# Engineering a nanobody against an HPr family phosphocarrier protein

The target was an HPr family phosphocarrier protein from Entomospira.

Target sequence: MVHEKVTIIDPIGLHARPTSILVNEAKKYESKMTIRYGEKEASLVAMLKVLALAVAEGAEVEISAEGSDEEDALKGVIAVMKSNNLI

Starting nanobody, numbered sequentially along its chain: QVQLVESGGGLVQAGGSLRLSCAASGSDFSTDFHGWYRQAPGKQRELVAAITSEGDTAYADSVKGRFTISRDNAKNTVYLQMNSLKPGDTAVYYCNLLESGRGYNDSYWGQGTQVTVSS

The predicted pose of the binder on its target:
């Protein structure tokens, strides 16, 4: 299992559009991916669950991946977050 | 071109109810992902409720059990039924549409409707 903590800088947080970007990237990988916000967590392939975390601007979240491609999965998701100015 | 028009806001006493509507045009409504967000003065815009094209829903913890999101594909309209309103629900409410046909990359917002809950 690999993981990385990031801070959300999108002015509205992880609203529908940024959440869909994360979900679409996470679906490319075989690894199980999760996002954790405080004591709550959601699978990164479950768009409604990620939205329900209500991640705001400035929130710290942890992205985790576990599986055969876990390093590529984490790097891929972090890269799309950076390229879309989510972090 | 996608357009979203919110309506149904207003002034209501605590404990009362309001129903917000969001009429959508310029998209294939039946396949789109919708949500309601709100922004109080001096606060960040936050999720209230979301609904998938299949009718599955999610709610922010602060509104669970009091608010219901629904959709009417025949009218291209998304609703937010707000019951048991509290002064803390005072905000501008925004409708959001995520258009399905391009991997949910195109997102649209309404102009907002004011909800004011008096104590």
């Amino acid at each position: 299992m690999v993981h990385e903590k990031v801070t959300i800088i999108d002015p509205i947080g992880l609203h529908a559009r940024p959440t869909s970007i994360l979900v679409n990237e996470a679906k490319k990988y075989e690894s199980k991916m999760t996002i954790r916000y405080g004591e709550k967590e959601a699978s990164l392939v479950a768009m409604l669950k990620v939205l329900a975390l209500a991640v705001a601007e400035g929130a710290e979240v942890e992205i985790s991946a576990e599986g055969s491609d876990e390093e590529d999965a984490l790097k891929g998701v972090i890269a799309v977050m950076k390229s879309n100015n989510l972090i | 071109q996608v357009q979203l028009v919110e309506s149904g806001g207003g002034l209501v006493q605590a404990g009362g109810s309001l129903r917000l509507s969001c009429a959508a045009s310029g998209s294939d409504f039946s396949t789109d992902f919708h949500g309601w967000y709100r922004q109080a003065p001096g606060k960040q815009r936050e999720l209230v409720a979301a609904i998938t094209s299949e009718g599955d829903t999610a709610y922010a913890d602060s509104v669970k059990g009091r608010f219901t999101i629904s959709r009417d594909n025949a009218k291209n309209t998304v609703y937010l039924q707000m019951n048991s309103l509290k002064p803390g629900d005072t905000a501008v409410y925004y409708c959001n549409l995520l258009e399905s046909g391009r991997g949910y990359n195109d997102s649209y917002w309404g102009q907002g409707t004011q909800v004011t809950v008096s104590s």

All complexes were modelled and all binding outcomes predicted from them, so neither was measured.

## Variant 1

The first edit was N to S at position 105, in the binder's CDR3 loop. N105 had hydrogen-bonded through its backbone to target R17. Predicted affinity was about that of the starting design, which remained the best design so far. S105 made the same bond, probably because a main-chain interaction can survive a change of side chain.

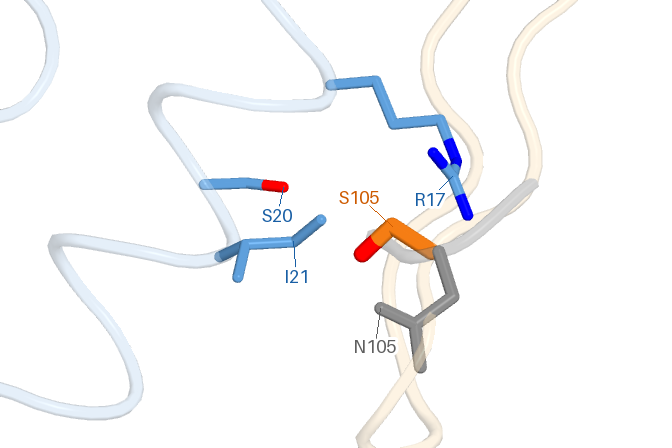
N to S at position 105, with the old side chain in gray, the new one in orange, and target R17, S20 and I21 in blue. Here and below, any dashes link polar atoms that lie close in one sampled model; a bond that most other predictions lack is treated as absent in the text.

## Variant 2

This variant combined N to D at position 96 with L to M at position 98, both in CDR3. N96 had grazed target A16, while L98 had rested against A16 and R17 in a target helix. Against the best design so far, the pair was predicted to lose heavily on binding, and it was dropped. No reliable complex emerged, so neither edit could be singled out.

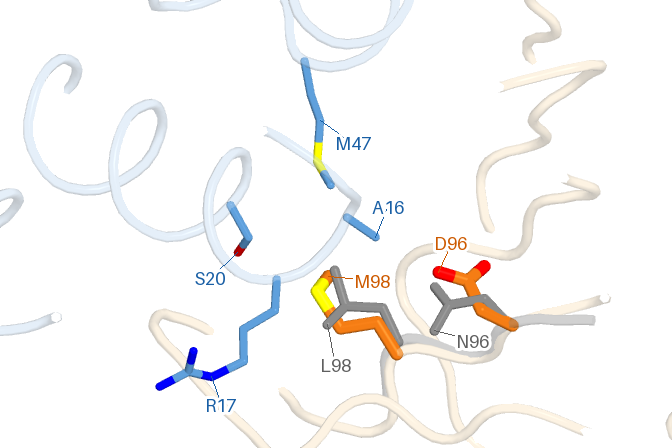
N to D at position 96 and L to M at position 98, near target A16, R17, S20 and M47.

## Variant 3

L to K at position 98 alone replaced the leucine lying against target A16 and R17. The predicted result was a large loss of binding, and leucine stayed. The binder could not be placed with confidence. A plausible reason was that lysine brought a positive charge into a packed site beside the target's positively charged R17.

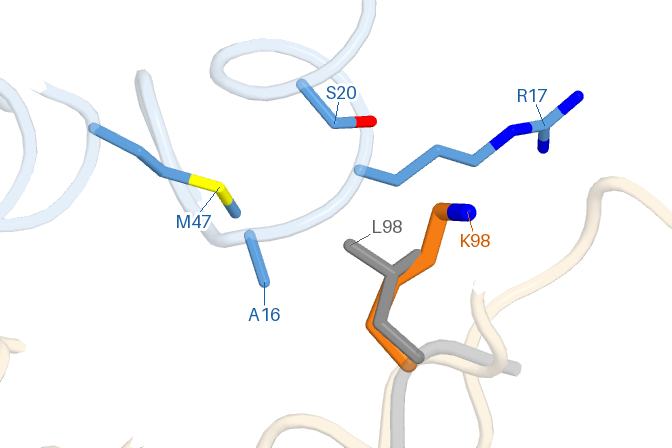
L to K at position 98, near target A16, R17, S20 and M47.

## Variant 4

D to E at position 56 lengthened an acidic CDR2 residue that had only brushed target L48. Binding was expected to be on par with the best design so far, which stood unchanged. E56 made the same marginal contact, suggesting that an extra methylene group mattered little here.

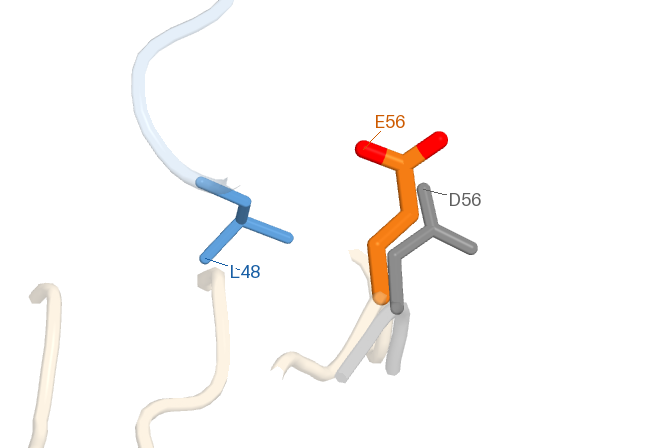
D to E at position 56, near target L48.

## Variant 5

L to T at position 98 put a shorter, more polar residue where leucine had met target A16 and R17. The variant was predicted to bind worse than the best design so far and was set aside. T98 still lay against A16 but no longer against R17. Threonine probably lacked the reach to cover the nonpolar stem of that arginine.

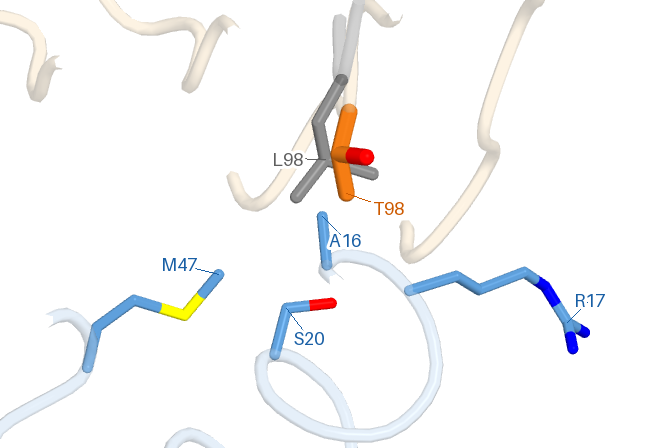
L to T at position 98, near target A16, R17, S20 and M47.

## Variant 6

T to I at position 52, in CDR2, accompanied L to I at position 98. T52 had leaned on target L48, and L98 on target A16 and R17. Predicted affinity fell far below that of the best design so far, and neither edit was kept. The bound arrangement was too uncertain to interpret. Isoleucine branches closer to the backbone than leucine and may have fitted poorly at position 98, but either edit could have contributed.

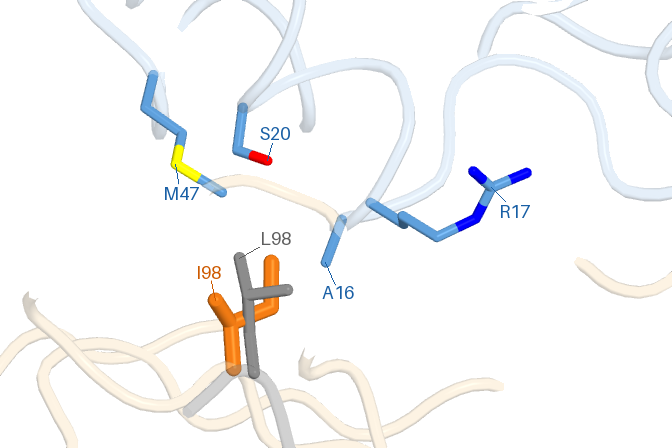
L to I at position 98, near target A16, R17, S20 and M47.

## Variant 7

A to T at position 50 enlarged a CDR2 residue in faint contact with target L48 and L51. Against the best design so far, it lost on predicted binding and was discarded. T50 settled against L51, but binder F33 lost its packing on target A16, as did binder S107 on target R17. The added bulk may have shifted the binder, gaining a local contact at the expense of others.

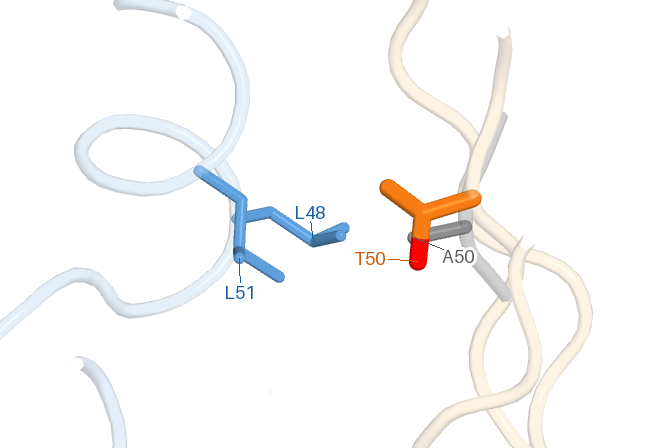
A to T at position 50, near target L48 and L51.

## Variant 8

T to I at position 52 was now paired with T to A at position 57. In CDR2, T52 had rested on target L48 and T57 had skimmed it. The computed result was a loss of binding, so the starting design remained the best so far. I52 and A57 touched L48 much as their predecessors had, leaving the loss unexplained by the contacts.

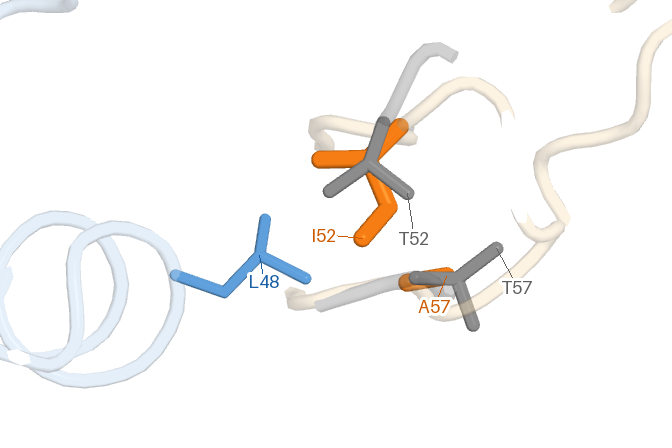
T to I at position 52 and T to A at position 57, near target L48.

## Variant 9

The next CDR2 edits were T to D at position 52 and S to P at position 53. T52 had lain against target L48, whereas S53 had no lasting target contact. Binding was expected to be stronger than that of the starting design, and this variant became the best design so far.

D52 still rested on L48, and P53 made no steady contact, so the contacts did not explain the gain. Proline restricts the backbone and aspartate often stabilizes turns, so the pair may have steadied the loop. Their separate contributions were unknown.

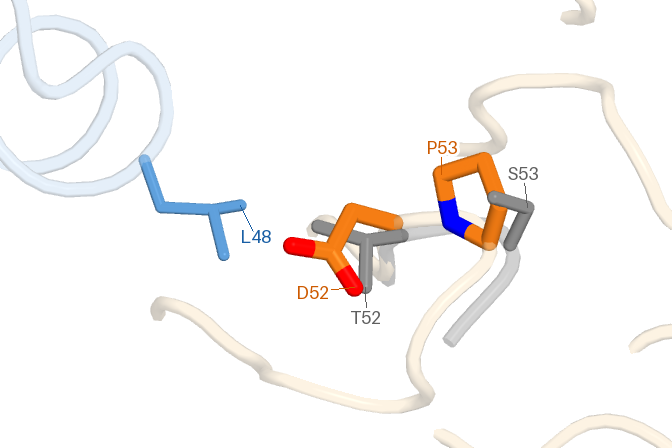
T to D at position 52 and S to P at position 53, near target L48.

## Variant 10

L to A at position 98 came with N to H at position 105. L98 had covered target A16 and R17, and the backbone of N105 had bonded to R17. Versus the best design so far, the variant was predicted to bind far worse, and it was dropped. A98 only grazed A16, while H105 brushed target R17 and S20 without the hydrogen bond. Both edits apparently loosened the hold of CDR3 on this helix, in unknown proportions.

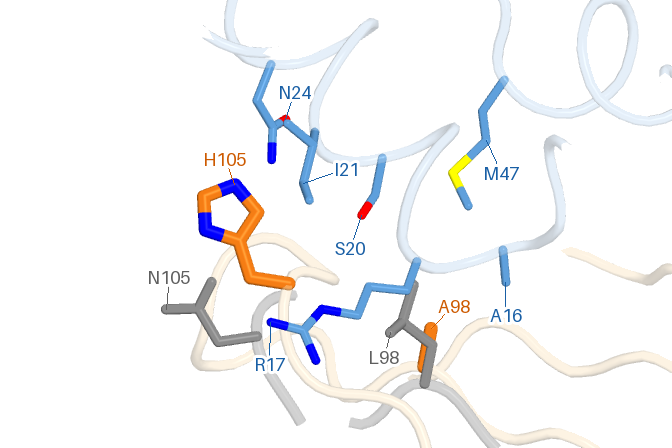
L to A at position 98 and N to H at position 105, near target A16, R17, S20, I21, N24 and M47.

## Variant 11

D to Y at position 32 replaced a CDR1 residue that had no persistent contact with the target. Predicted affinity diminished relative to the best design so far, and aspartate stayed. Y32 did not engage the target either, but its binder neighbour F33 lost its packing against target L51. The bulky ring may have acted indirectly by rearranging the loop.

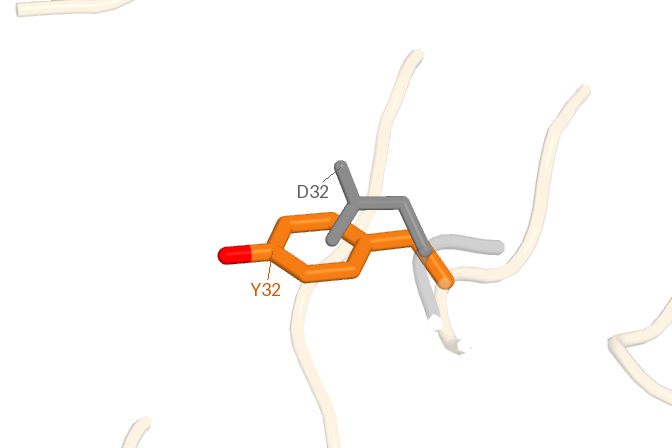
D to Y at position 32, with no target residue close enough to be drawn.

## Variant 12

I to L at position 51, in CDR2, was combined with L to G at position 98. I51 had made no steady target contact, while L98 had rested on target A16 and R17. Against the best design so far, the pair was predicted to lose by a wide margin and was not kept.

L51 of the binder just reached target L48, and G98 scarcely met A16. Binder W109 gained packing on target H15, but binder Y37 lost its hydrogen bond to the A16 backbone. Removing the side chain at position 98 plausibly left a gap, although that edit was not tested alone.

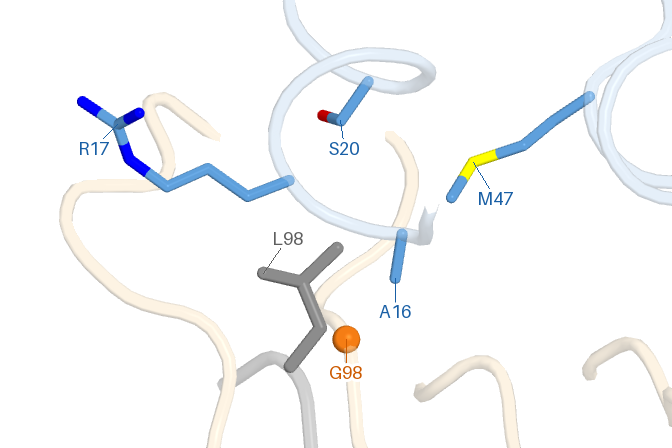
L to G at position 98, near target A16, R17, S20 and M47.

## Variant 13

T to S at position 57 removed a methyl group from a residue that had lightly touched target L48. The predicted result was essentially no change in binding, and the best design so far stood. S57 kept the same light touch, suggesting that the methyl group contributed little.

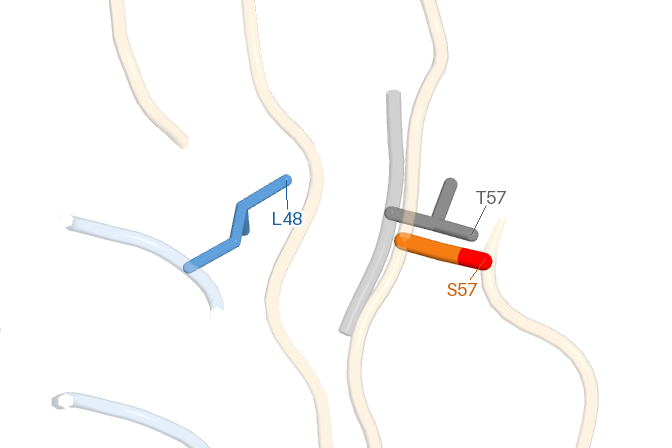
T to S at position 57, near target L48.

## Variant 14

D to N at position 56 and T to K at position 57 made CDR2 more positive. Both original residues had only skimmed target L48. Expected binding was on par with the best design so far, and the edits were not carried forward. N56 and K57 remained at the fringe of L48, while binder Q44 gained packing against target E57. This edge of the interface seemed tolerant of a change in charge.

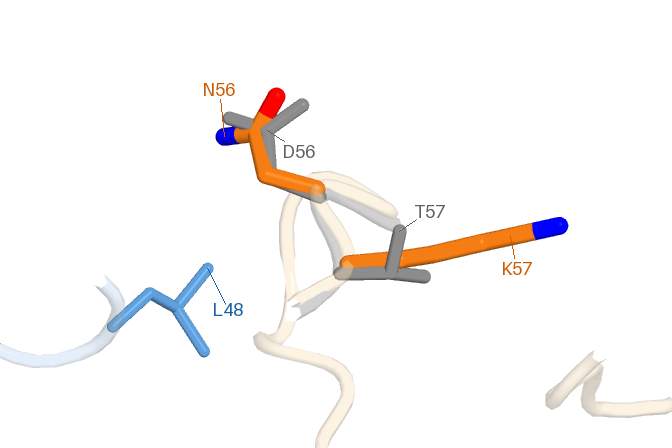
D to N at position 56 and T to K at position 57, near target L48.

## Variant 15

S to E at position 107 changed a CDR3 residue that had rested against target R17. The variant was predicted to bind far better than the best design so far and took its place.

E107 kept the packing on R17 and added hydrogen bonds to target H15 and to the backbone of A16 and R17. Those backbone groups lay at the start of a helix, where exposed amides commonly welcome a negatively charged acceptor. Glutamate probably had both the length and the charge to cap that helix end.

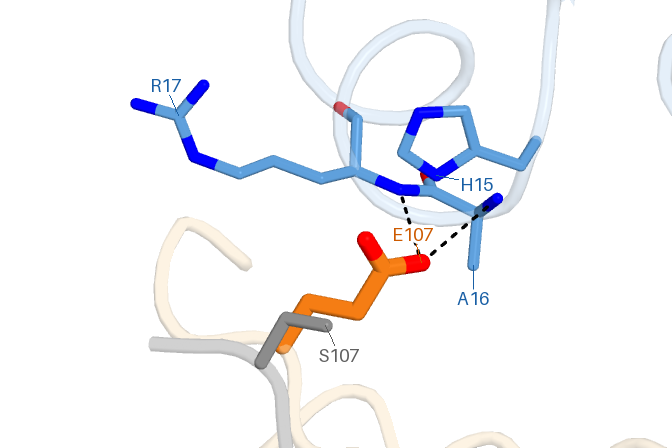
S to E at position 107, near target H15, A16 and R17.

## Variant 16

F to L at position 33 and H to L at position 34 altered CDR1. At this stage F33 lay against target M47 and L48, and H34 had no sustained target contact. Predicted affinity improved, and both edits joined D52, P53 and E107 in the best design so far.

L33 packed only against M47, and L34 made no steady contact, so the contacts did not account for the improvement. A better fit beside M47 or better packing within the binder was possible, but neither edit could be credited alone.

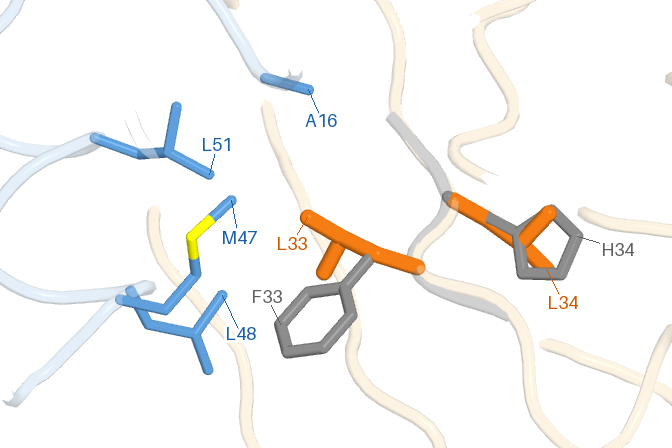
F to L at position 33 and H to L at position 34, near target A16, M47, L48 and L51.

## Variant 17

L to I at position 33 accompanied E to D at position 107. L33 had touched target M47, while E107 had packed on target R17 and hydrogen-bonded to H15 and the backbone of A16 and R17. The computed result was a large loss of binding, and the pair was rejected.

I33 still met M47, and binder A58 gained packing on target A52. D107 stayed against R17 but made none of the hydrogen bonds. Aspartate, despite sharing glutamate's charge, was probably too short, though a cost from I33 could not be excluded.

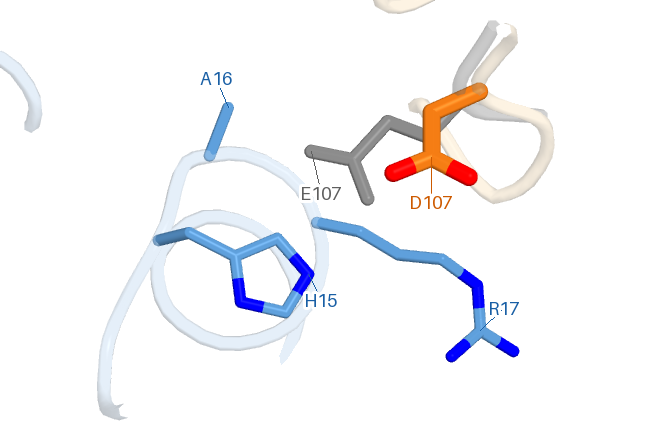
E to D at position 107, near target H15, A16 and R17.

## Variant 18

L to I at position 98 was paired with Y to T at position 104, also in CDR3. L98 had rested on target A16 and R17, and Y104 by now only brushed R17. Binding was expected to be far weaker than that of the best design so far, which was retained.

I98 kept leucine's contacts, and T104 had no steady ones. Binder N105 gained packing on target I21 and a hydrogen bond to target N24, but binder E107 lost its bond to the A16 backbone. Either edit may have shifted CDR3 and disturbed the glutamate's placement.

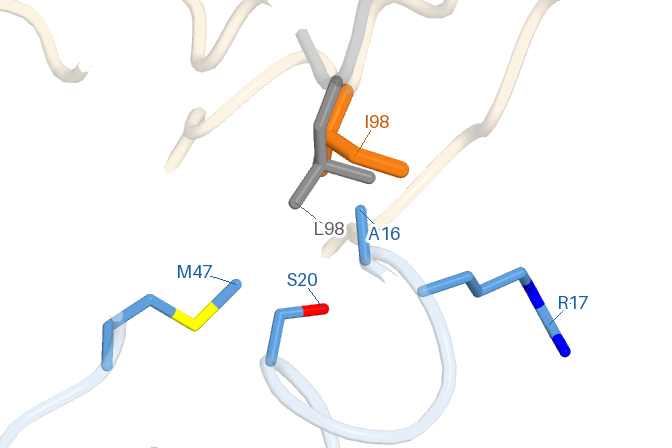
L to I at position 98, near target A16, R17, S20 and M47.

## Variant 19

A to N at position 58, in CDR2, came with E to T at position 107. A58 had lain against target L48, and E107 had hydrogen-bonded to target H15, A16 and R17. Versus the best design so far, the variant was predicted to bind far worse, and it was discarded.

N58 bonded to the L48 backbone and packed on target A52, while T107 retained only the packing on R17. The lost glutamate bonds probably outweighed anything gained at position 58, although the edits were not separated.

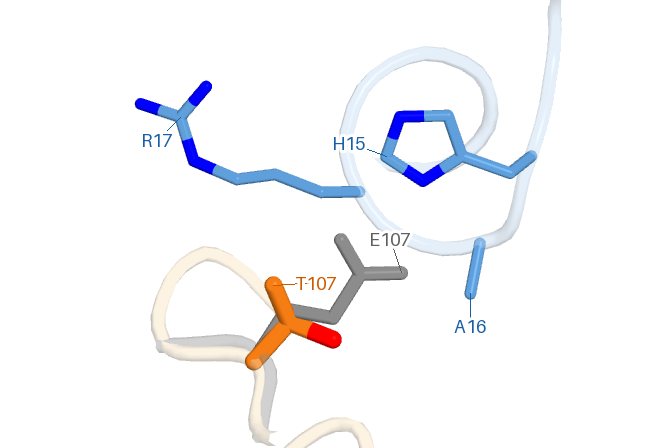
E to T at position 107, near target H15, A16 and R17.

## The final design and what the target favored

The best design overall was variant 16, predicted to bind far better than the start, with a confidently modelled interface. It carried F to L at position 33, H to L at position 34, T to D at position 52, S to P at position 53 and S to E at position 107.

Final sequence: QVQLVESGGGLVQAGGSLRLSCAASGSDFSTDLLGWYRQAPGKQRELVAAIDPEGDTAYADSVKGRFTISRDNAKNTVYLQMNSLKPGDTAVYYCNLLESGRGYNDEYWGQGTQVTVSS

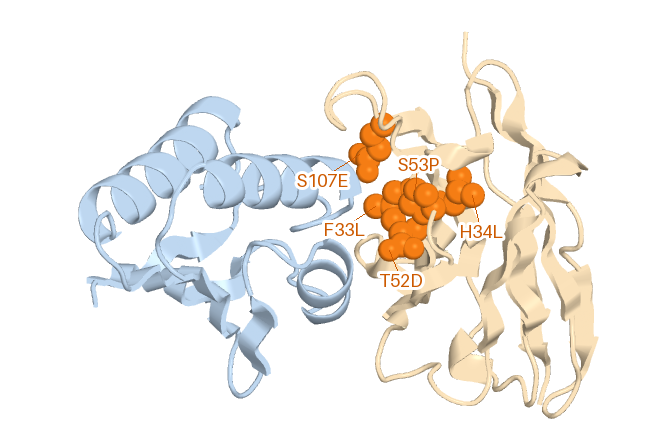
The whole final complex, with the target in pale blue, the binder in pale orange and the side chains that differ from the start as orange spheres.

Above all, the predictions favored a close fit of CDR3 to target H15, A16 and R17. Binder position 107 was best served by glutamate, a long acidic side chain able to reach the helix backbone, and position 98 by leucine, a nonpolar side chain spanning A16 and R17. Binder Y37 and the backbone of binder N105 added hydrogen bonds to the same region.

The target's hydrophobic patch was covered by binder L33 on M47, binder D52 and A58 on L48, and binder L47 on L51. Here the predictions favored L33 with L34 and D52 with P53, each as a pair, and a small alanine at position 50. Unedited framework residues completed the interface: R45 and W109 lay against target I12, Q44 hydrogen-bonded to target E57, and D61 formed a salt bridge with target K40. Binder positions 56 and 57 tolerated several polar replacements without predicted benefit.

The predictions disfavored every variant that replaced binder L98 or shortened E107, although most carried another edit too. They also disfavored threonine at position 50, tyrosine at position 32 and both variants with isoleucine at position 52. New contacts elsewhere did not rescue predicted binding when contacts with target A16 and R17 were lost.